# Reading the interface of a minibinder for rebeccamycin O-methyltransferase

The starting design was a 64-residue minibinder, two helices joined by a loop, modelled against rebeccamycin O-methyltransferase from Flavobacteriales. All structures and binding effects described here came from a predictive model, and none was measured in a laboratory.

Target sequence: MDTEKLKILASQLKNPHGEKGLQVAEMMYQTNLSMIKHALQYLDIADGDTVLEIGYGNGKHIPLLFEKTPSILYQGLEISPLMYEQAIIENKRQILNQLVGLQLYNGRDIPFSETFFDRIFTVNTIYFWEFPELFLKELYRVLKLGGRLIISFIEESFMEKMPFTNFGFTYYNKNKINRLLKEIPFEMVDYQTEKENIKSKMGEWVEREFSTVSLIKNKE

Starting binder sequence: MEETREEKIERLREEIRELQIMMFDVAFFLAYGLDDDDEENGEYLEDLAKEYEEKKKELEEALS

The predicted pose of the binder on its target:
């Protein structure tokens, strides 16, 4: 990271969301870790694979991808400059070794050529896709034939219980995923729903329900 | 050089999406009881929602 980029990022850290945003990202990393591990199981990466992640957050999970597959090439896309800065710091060694590439993007256009990635995954981002069908077409474009896309998200039925108003989020279930795929030639090869208990700060167990969708880009 | 209309629209869309993600995350903590300070997180969510509405209005004006 050069000195000018560091100065720019430091000024961004002084905005009203800097400290709280980093705090929230830390807690979300811990909360999302089980979903990430599940997604990686279905992703089935192998040494030599080129892997894309959409929405890498603070990037603390990225080393997990290398535990059994030290020779993959990882590319990550994120919309948040704050998360980008933190993820660069968290992954400095792997970036210097040219195993990890991290970028900011606009949330719509994937800045890679067609058929570039063997594997693509994303966890807890689908609610924020501005144009979900168009974004799925972008994911399809950059995935190799025979490649796999894994999408993990919290089920709509659980999301409807959250104590906030709709701020432009879209919640999903299997039927809604199938509707998105109607015009896109991904093949859904698996849809797995897991229930898991998370311990609240008050010591009570809270159950959440999340799904992992496995999609393949068929040669035909 | 001054920001173009298209550059402003793009910036606002990115800022709105980042606000959406932050609001989702904070609301998630409130729903699960994952943070000590429900009052602080509630106030923060309100502040985020105000900023979101302001940015949405700016975007609508830029698109019109």
């Amino acid at each position: 990271m050069d000195t000018e980029k560091l100065k720019i990022l430091a000024s961004q850290l002084k905005n009203p969301h800097g400290e709280k945003g980093l705090q929230v990202a830390e807690m979300m990393y811990q909360t999302n870790l089980s979903m990430i591990k599940h997604a990686l199981q279905y992703l089935d990466i192998a040494d030599g694979d080129t892997v894309l992640e959409i929405g890498y957050g603070n990037g603390k999970h990225i080393p997990l991808l290398f535990e059994k597959t030290p020779s993959i090439l990882y590319q990550g896309l994120e919309i948040s400059p704050l998360m980008y800065e933190q993820a660069i710091i968290e992954n400095k060694r792997q970036i210097l070794n040219q195993l990890v590439g991290l970028q900011l993007y606009n949330g719509r256009d994937i800045p890679f050529s067609e058929t570039f990635f063997d594997r693509i995954f994303t966890v807890n981002t689908i609610y924020f896709w501005e144009f979900p069908e168009l974004f799925l077409k972008e994911l399809y474009r950059v995935l190799k034939l025979g490649g796999r896309l894994i999408i993990s998200f919290i089920e709509e039925s659980f999301m409807e219980k959250m104590p906030f108003t709709n701020f432009g989020f879209t919640y999903y279930n299997k039927n809604k995923i199938n509707r998105l795929l109607k015009e896109i030639p991904f093949e859904m090869v698996d849809y797995q729903t897991e229930k898991e208990n998370i311990k609240s700060k008050m010591g009570e167990w809270v159950e959440r329900e999340f799904s992992t969708v496995s999609l393949i880009k068929n040669k035909e | 050089m001054e920001e173009t209309r298209e550059e402003k629209i793009e910036r606002l869309r990115e800022e709105i999406r980042e606000l959406q993600i932050m609001m989702f995350d904070v609301a998630f903590f409130l729903a699960y009881g994952l943070d000590d300070d429900d009052e602080e997180n509630g106030e923060y969510l309100e502040d985020l929602a105000k900023e979101y509405e302001e940015k949405k209005k700016e975007l609508e004006e830029a698109l019109s």

The binder's first helix supplied most of the interface. Its E10 and R13 formed salt bridges with target R108 and E130, while its I21, F24 and F28 met a largely hydrophobic surface including target I79, Y127, F128, I154 and M159. The loop reached target M27 and K201, and the second helix lay against target H17, K20 and F167.

Each candidate was compared with its parent, the best design up to that point. Substitutions were carried forward only when the candidate scored above that parent.

## 1. Y32L

Binder Y32, at the end of the first helix, rested against target F158 and V206. With leucine there, predicted binding was essentially unchanged. L32 touched the same two residues, suggesting that an aliphatic side chain could cover this patch about as well as a ring.

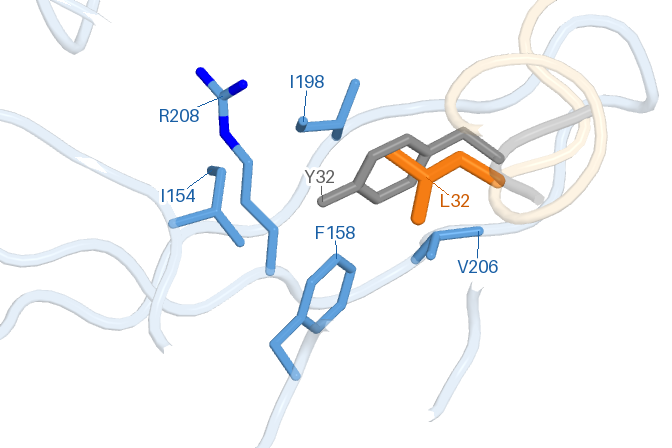
Y32L near target F158 and V206, with the old side chain in gray, the new one in orange and target residues in blue. Dashes in these pictures mark polar contacts in a single prediction; the text follows the consensus of the predictions, so the two can differ.

## 2. F24E and E51A

Binder F24 sat among target Y127, F128, M159 and F169, and binder E51, on the second helix, hydrogen-bonded to target H17. Changing them to glutamate and alanine gave a candidate that scored far below the parent.

The model could not place it reliably. The likeliest cause was F24E, because burying a carboxylate among hydrophobic side chains strips away its water with little compensation. Neither substitution was tried alone, however.

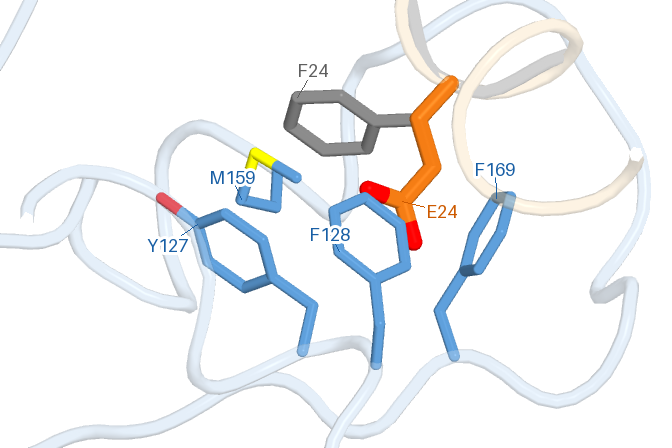
F24E, laid onto the parent's pose, among target Y127, F128, M159 and F169.

## 3. E40Q

Binder E40, on the second helix, only grazed target K20. Replacing it with neutral glutamine left the candidate about level with the parent. Q40 remained just as peripheral, so the charge probably contributed little. Elsewhere, binder R17 came near the similarly charged target R108.

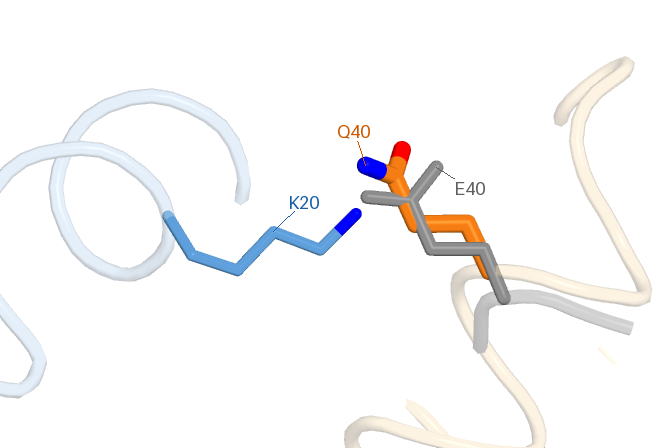
E40Q beside target K20.

## 4. L34W and Y44Q

Binder L34, in the loop, brushed several target residues, including M27, T31 and K201. Binder Y44, on the second helix, hydrogen-bonded to target H17 and leaned on K20. Tryptophan and glutamine at these positions were disfavored by the calculation.

W34 met target Q30, and Q44 kept target K20 but lost H17. The backbone hydrogen bond from binder G33 to target K201 also disappeared, as did packing of binder E18 on target S80 and binder F29 on target M28. A disturbed loop, the missing tyrosine ring, or both could have been responsible.

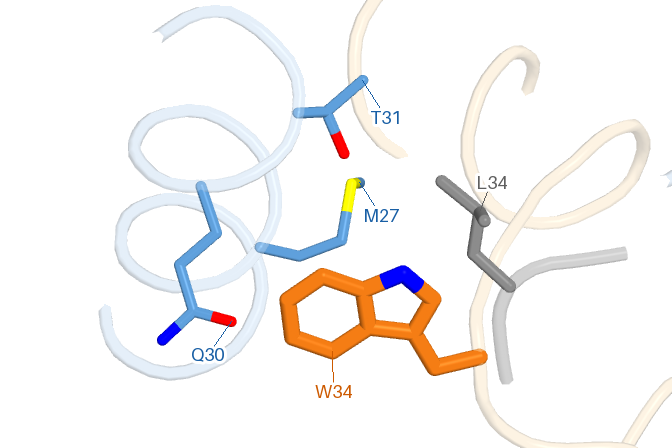
L34W near target M27, Q30 and T31, with the old binder laid onto the new pose.

## 5. Y44K

Binder Y44, the partner of target H17 and K20, was next changed to lysine. Predicted binding was weaker, and no dependable pose emerged from which to read contacts. Plausibly, a flexible positive side chain was a poor replacement for a ring beside the positive target K20.

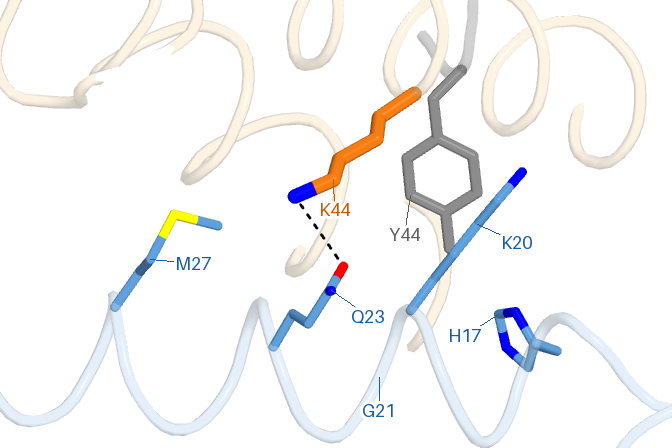
Y44K with target H17, K20 and their neighbors.

## 6. F29A

Binder F29, on the first helix, covered target V24, M27 and M28. When it was cut back to alanine, the calculation showed no clear preference.

A29 retained only target M27, binder L34 gained target T31, and binder Y44 lost its hydrogen bond to target H17. Despite its contacts, the phenyl ring apparently offered little net benefit.

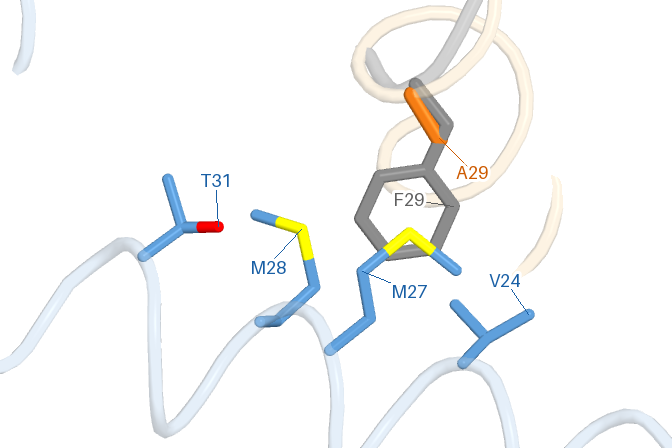
F29A facing target V24, M27, M28 and T31.

## 7. I21V and A31V

Two first-helix residues became valine: I21, which touched target I79 and F128, and A31, which touched target M162. The candidate scored about the same as the parent.

V21 kept target F128 but no longer reached I79, V31 stayed on target M162, and binder R17 approached target R108. Both sites seemed to tolerate modest size changes, although opposing effects could have cancelled.

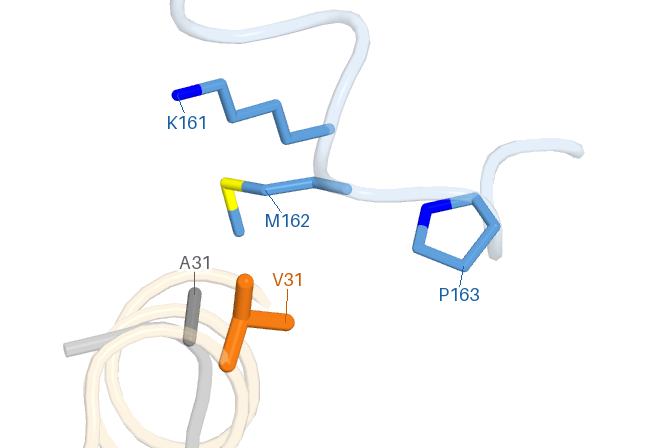
A31V beside target K161, M162 and P163.

## 8. D35F

Binder D35, in the loop, formed a salt bridge with target K20 and lay against target M27. Phenylalanine made the design more likely to bind, by the model, and this candidate became the parent.

F35 gave up the salt bridge but stayed on target M27, while binder F29 gained target T31. An aromatic ring probably suited the methionine better than a carboxylate had. Exposed salt bridges are often worth little, because water already stabilizes both charges.

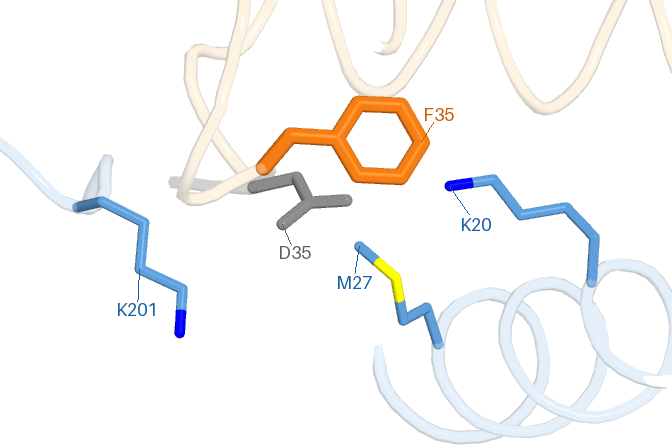
D35F with target K20, M27 and K201.

## 9. D47I

Binder D47, on the second helix, made only glancing contact with target L9. Isoleucine left predicted binding about where it had been. I47 found no consistent partner, so its added hydrophobic surface presumably had nothing to cover.

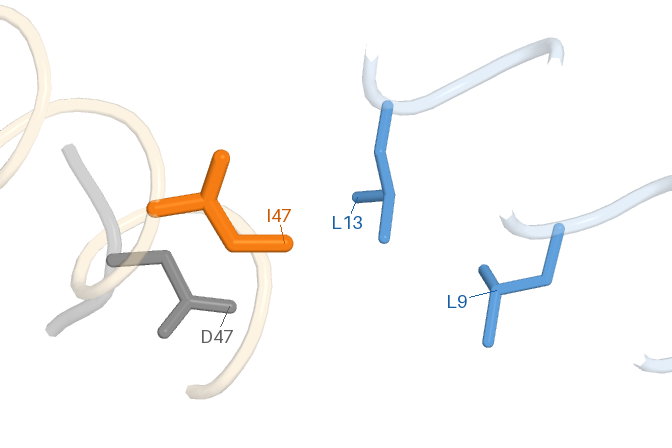
D47I with target L9 and L13.

## 10. A27L

Binder A27, on the first helix, sat against target F164. The larger leucine was neither favored nor disfavored. L27 contacted target M162 instead, and binder F28 picked up target F158, which looked like an even exchange of hydrophobic contacts.

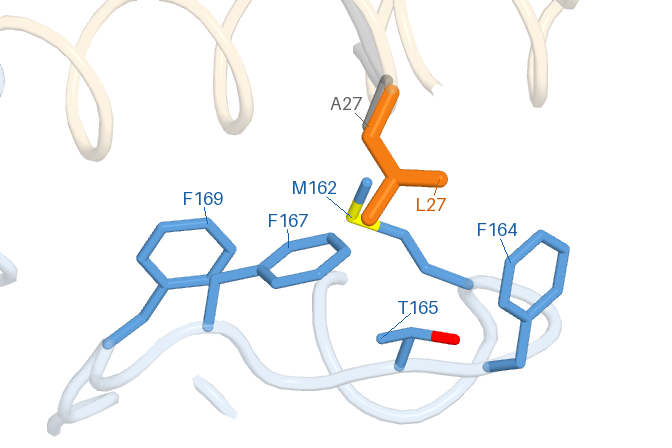
A27L near target M162, F164 and F167.

## 11. M23W and Y52R

Binder M23 and Y52, one on each helix, both pressed against target F167. With tryptophan and arginine in their places, predicted binding was greatly reduced.

The model found no trustworthy arrangement for the complex. Tryptophan might have crowded the site, or arginine might have brought an unwelcome charge to it, but the paired change could not separate these explanations.

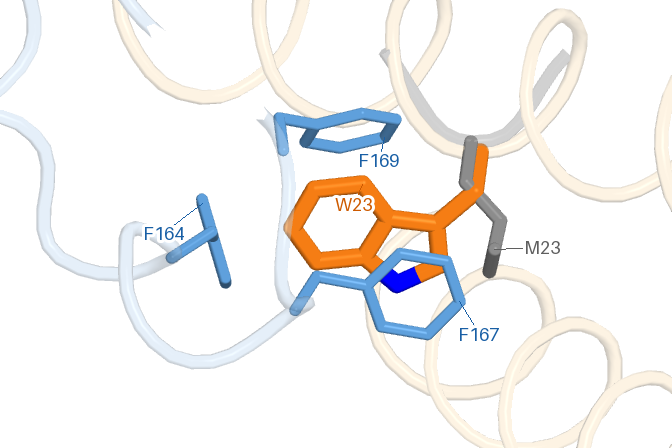
M23W near target F164, F167 and F169.

## 12. N41S

Binder N41, early in the second helix, hydrogen-bonded to target K20. The serine candidate scored below the parent. Yet S41 still made that bond, and binder F35 gained target V24, so the contacts did not explain the decline.

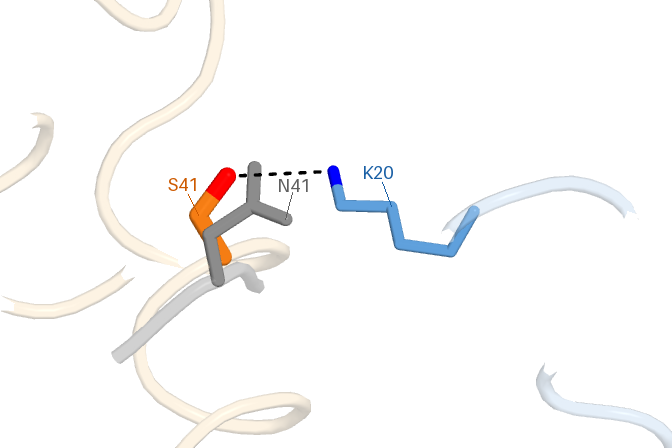
N41S beside target K20.

## 13. E14V and F29G

On the parent's first helix, E14 had no persistent target contact, whereas F29 touched target V24, M27, M28 and T31. Changing them to valine and glycine improved predicted binding, and both substitutions were carried forward.

V14 settled against target N106, while G29 scarcely reached target M27. Binder V26, F28 and L34 gained target V24, M28 and M27, respectively. Removing the ring may have let these neighbors move in, but the benefit could equally have come from valine.

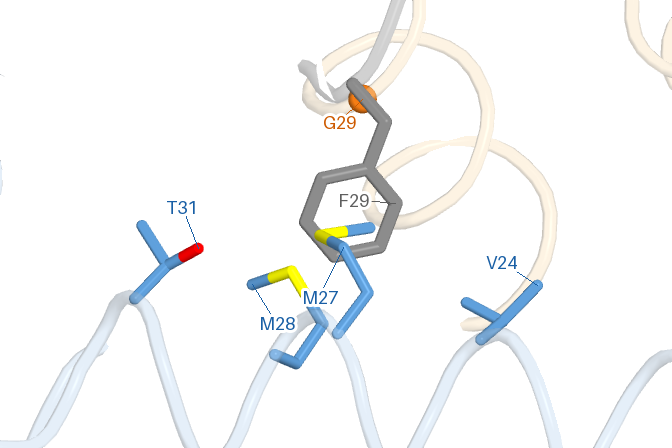
F29G facing target V24, M27, M28 and T31.

## 14. Y44H

Binder Y44 now lay against target H17 and K20 and hydrogen-bonded to the former. With histidine, the design was about as likely to bind, by the model.

H44 kept both packing contacts without the hydrogen bond, and binder L48 gained target H17. Taken with the disfavored candidates containing lysine or glutamine here, this suggested that a flat ring mattered more than the bond.

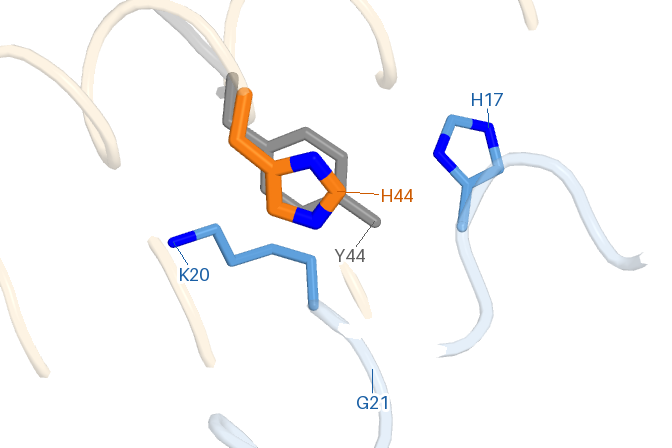
Y44H with target H17, K20 and G21.

## 15. R17K and A31S

On the first helix, binder R17 touched target I79 and F128 and hydrogen-bonded to the latter's backbone, while binder A31 now only skimmed target M162. Lysine and serine at these positions made no appreciable difference to predicted binding.

K17 kept target I79 and bonded to the backbone of target G107, and S31 stayed at the fringe of target M162 and P163. One long positive side chain apparently stood in for another.

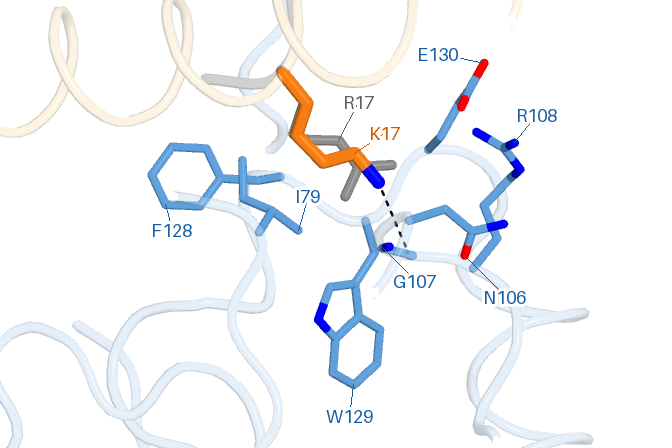
R17K near target I79, G107, R108 and F128.

## 16. F28M

Binder F28, on the first helix, contacted target M28, T31 and I154. Methionine was favored by the calculation and was kept in the new parent.

Binder M28 lay against target M28 and M159. Binder V14 gained target I79, and binder Q20 gained target F128 and a hydrogen bond to the backbone of target G168. Meanwhile, binder I21, V26 and Y32 lost target I79, V24 and V206, respectively. The flexible methionine may have allowed the helix to seat differently.

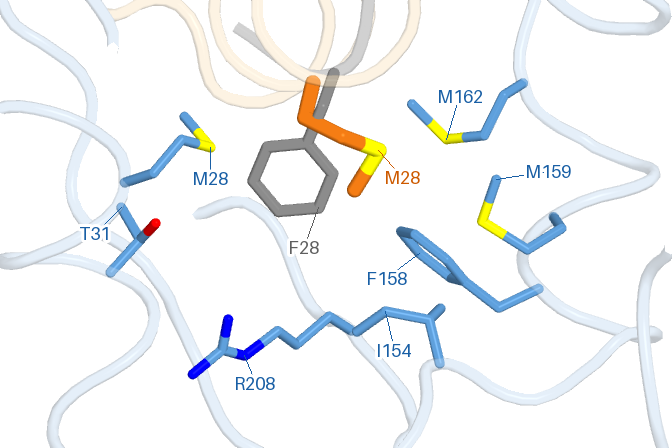
Binder F28M among target M28, T31, I154 and M159.

## 17. R17T

Binder R17 still rested on target I79 and F128, though without its backbone hydrogen bond. Predicted binding was stronger with threonine, and the substitution was retained.

T17 kept target I79, while binder R13 gained packing against target E130 and binder V14 against target N106. Because the lysine-containing candidate had brought no gain, a plausible reading was that a short, neutral side chain fitted better near the positive target R108.

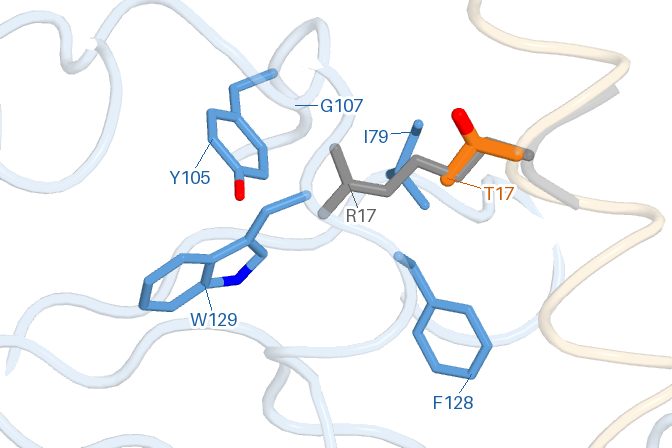
R17T near target I79, G107 and F128.

## 18. Q20L and Y52N

Binder Q20, on the first helix, touched target F128 and F169 and hydrogen-bonded to the backbone of target G168. Binder Y52 leaned on target F167. With leucine and asparagine, respectively, the candidate scored roughly level with the parent and was not kept.

L20 preserved the packing without the hydrogen bond. N52 made no lasting contact, but binder E46 reached target F167. The tyrosine thus appeared dispensable in this setting, hinting that its loss alone did not account for the M23W and Y52R result.

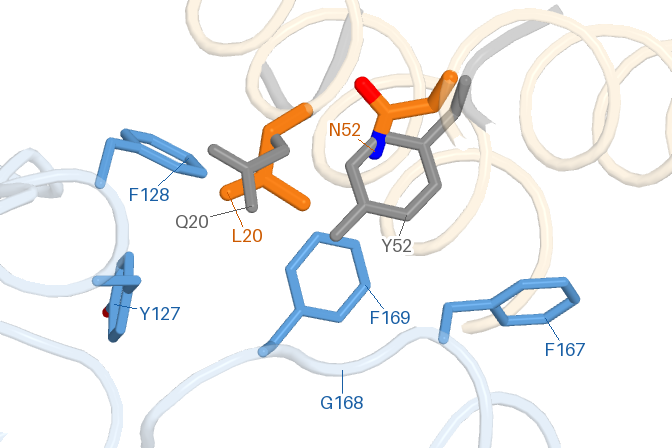
Q20L and Y52N with target F128, F167, G168 and F169.

## The best design and what the target preferred

Candidate 17 was the best overall and scored far above the starting design, with a confidently predicted interface. It carried E14V, R17T, F28M, F29G and D35F.

Final binder sequence: MEETREEKIERLRVEITELQIMMFDVAMGLAYGLFDDDEENGEYLEDLAKEYEEKKKELEEALS

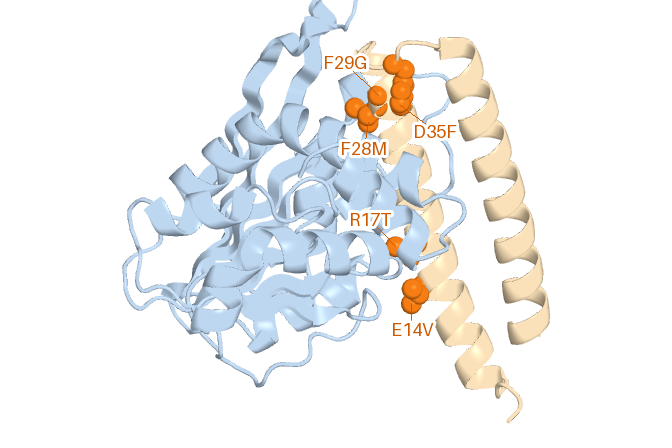
The whole final complex, with the target in pale blue, the binder in pale orange and side chains that differ from the start as orange spheres.

The predictions favored a largely hydrophobic face on the first helix. Binder F24 occupied the site formed by target Y127, F128, M159 and F169, flanked by binder Q20, I21 and M23. Methionine was preferred to phenylalanine at binder position 28, and threonine to arginine at 17. Valine at 14 and glycine at 29 were favored as a pair.

Around this core, the model preferred phenylalanine to aspartate at binder position 35 against target M27, asparagine to serine at 41 beside target K20, and a ring at 44 against target H17 and K20. The best design also retained salt bridges from binder E10 and R13 to target R108 and E130, and the backbone bond from binder G33 to target K201, although those binder residues were never varied. Binder positions 27, 31, 32, 40 and 47 tolerated the changes tried.

The predictions argued against lysine at binder position 44 and, with the uncertainty of paired substitutions, against a buried charge at 24, tryptophan at 23 together with arginine at 52, and tryptophan at 34 together with glutamine at 44.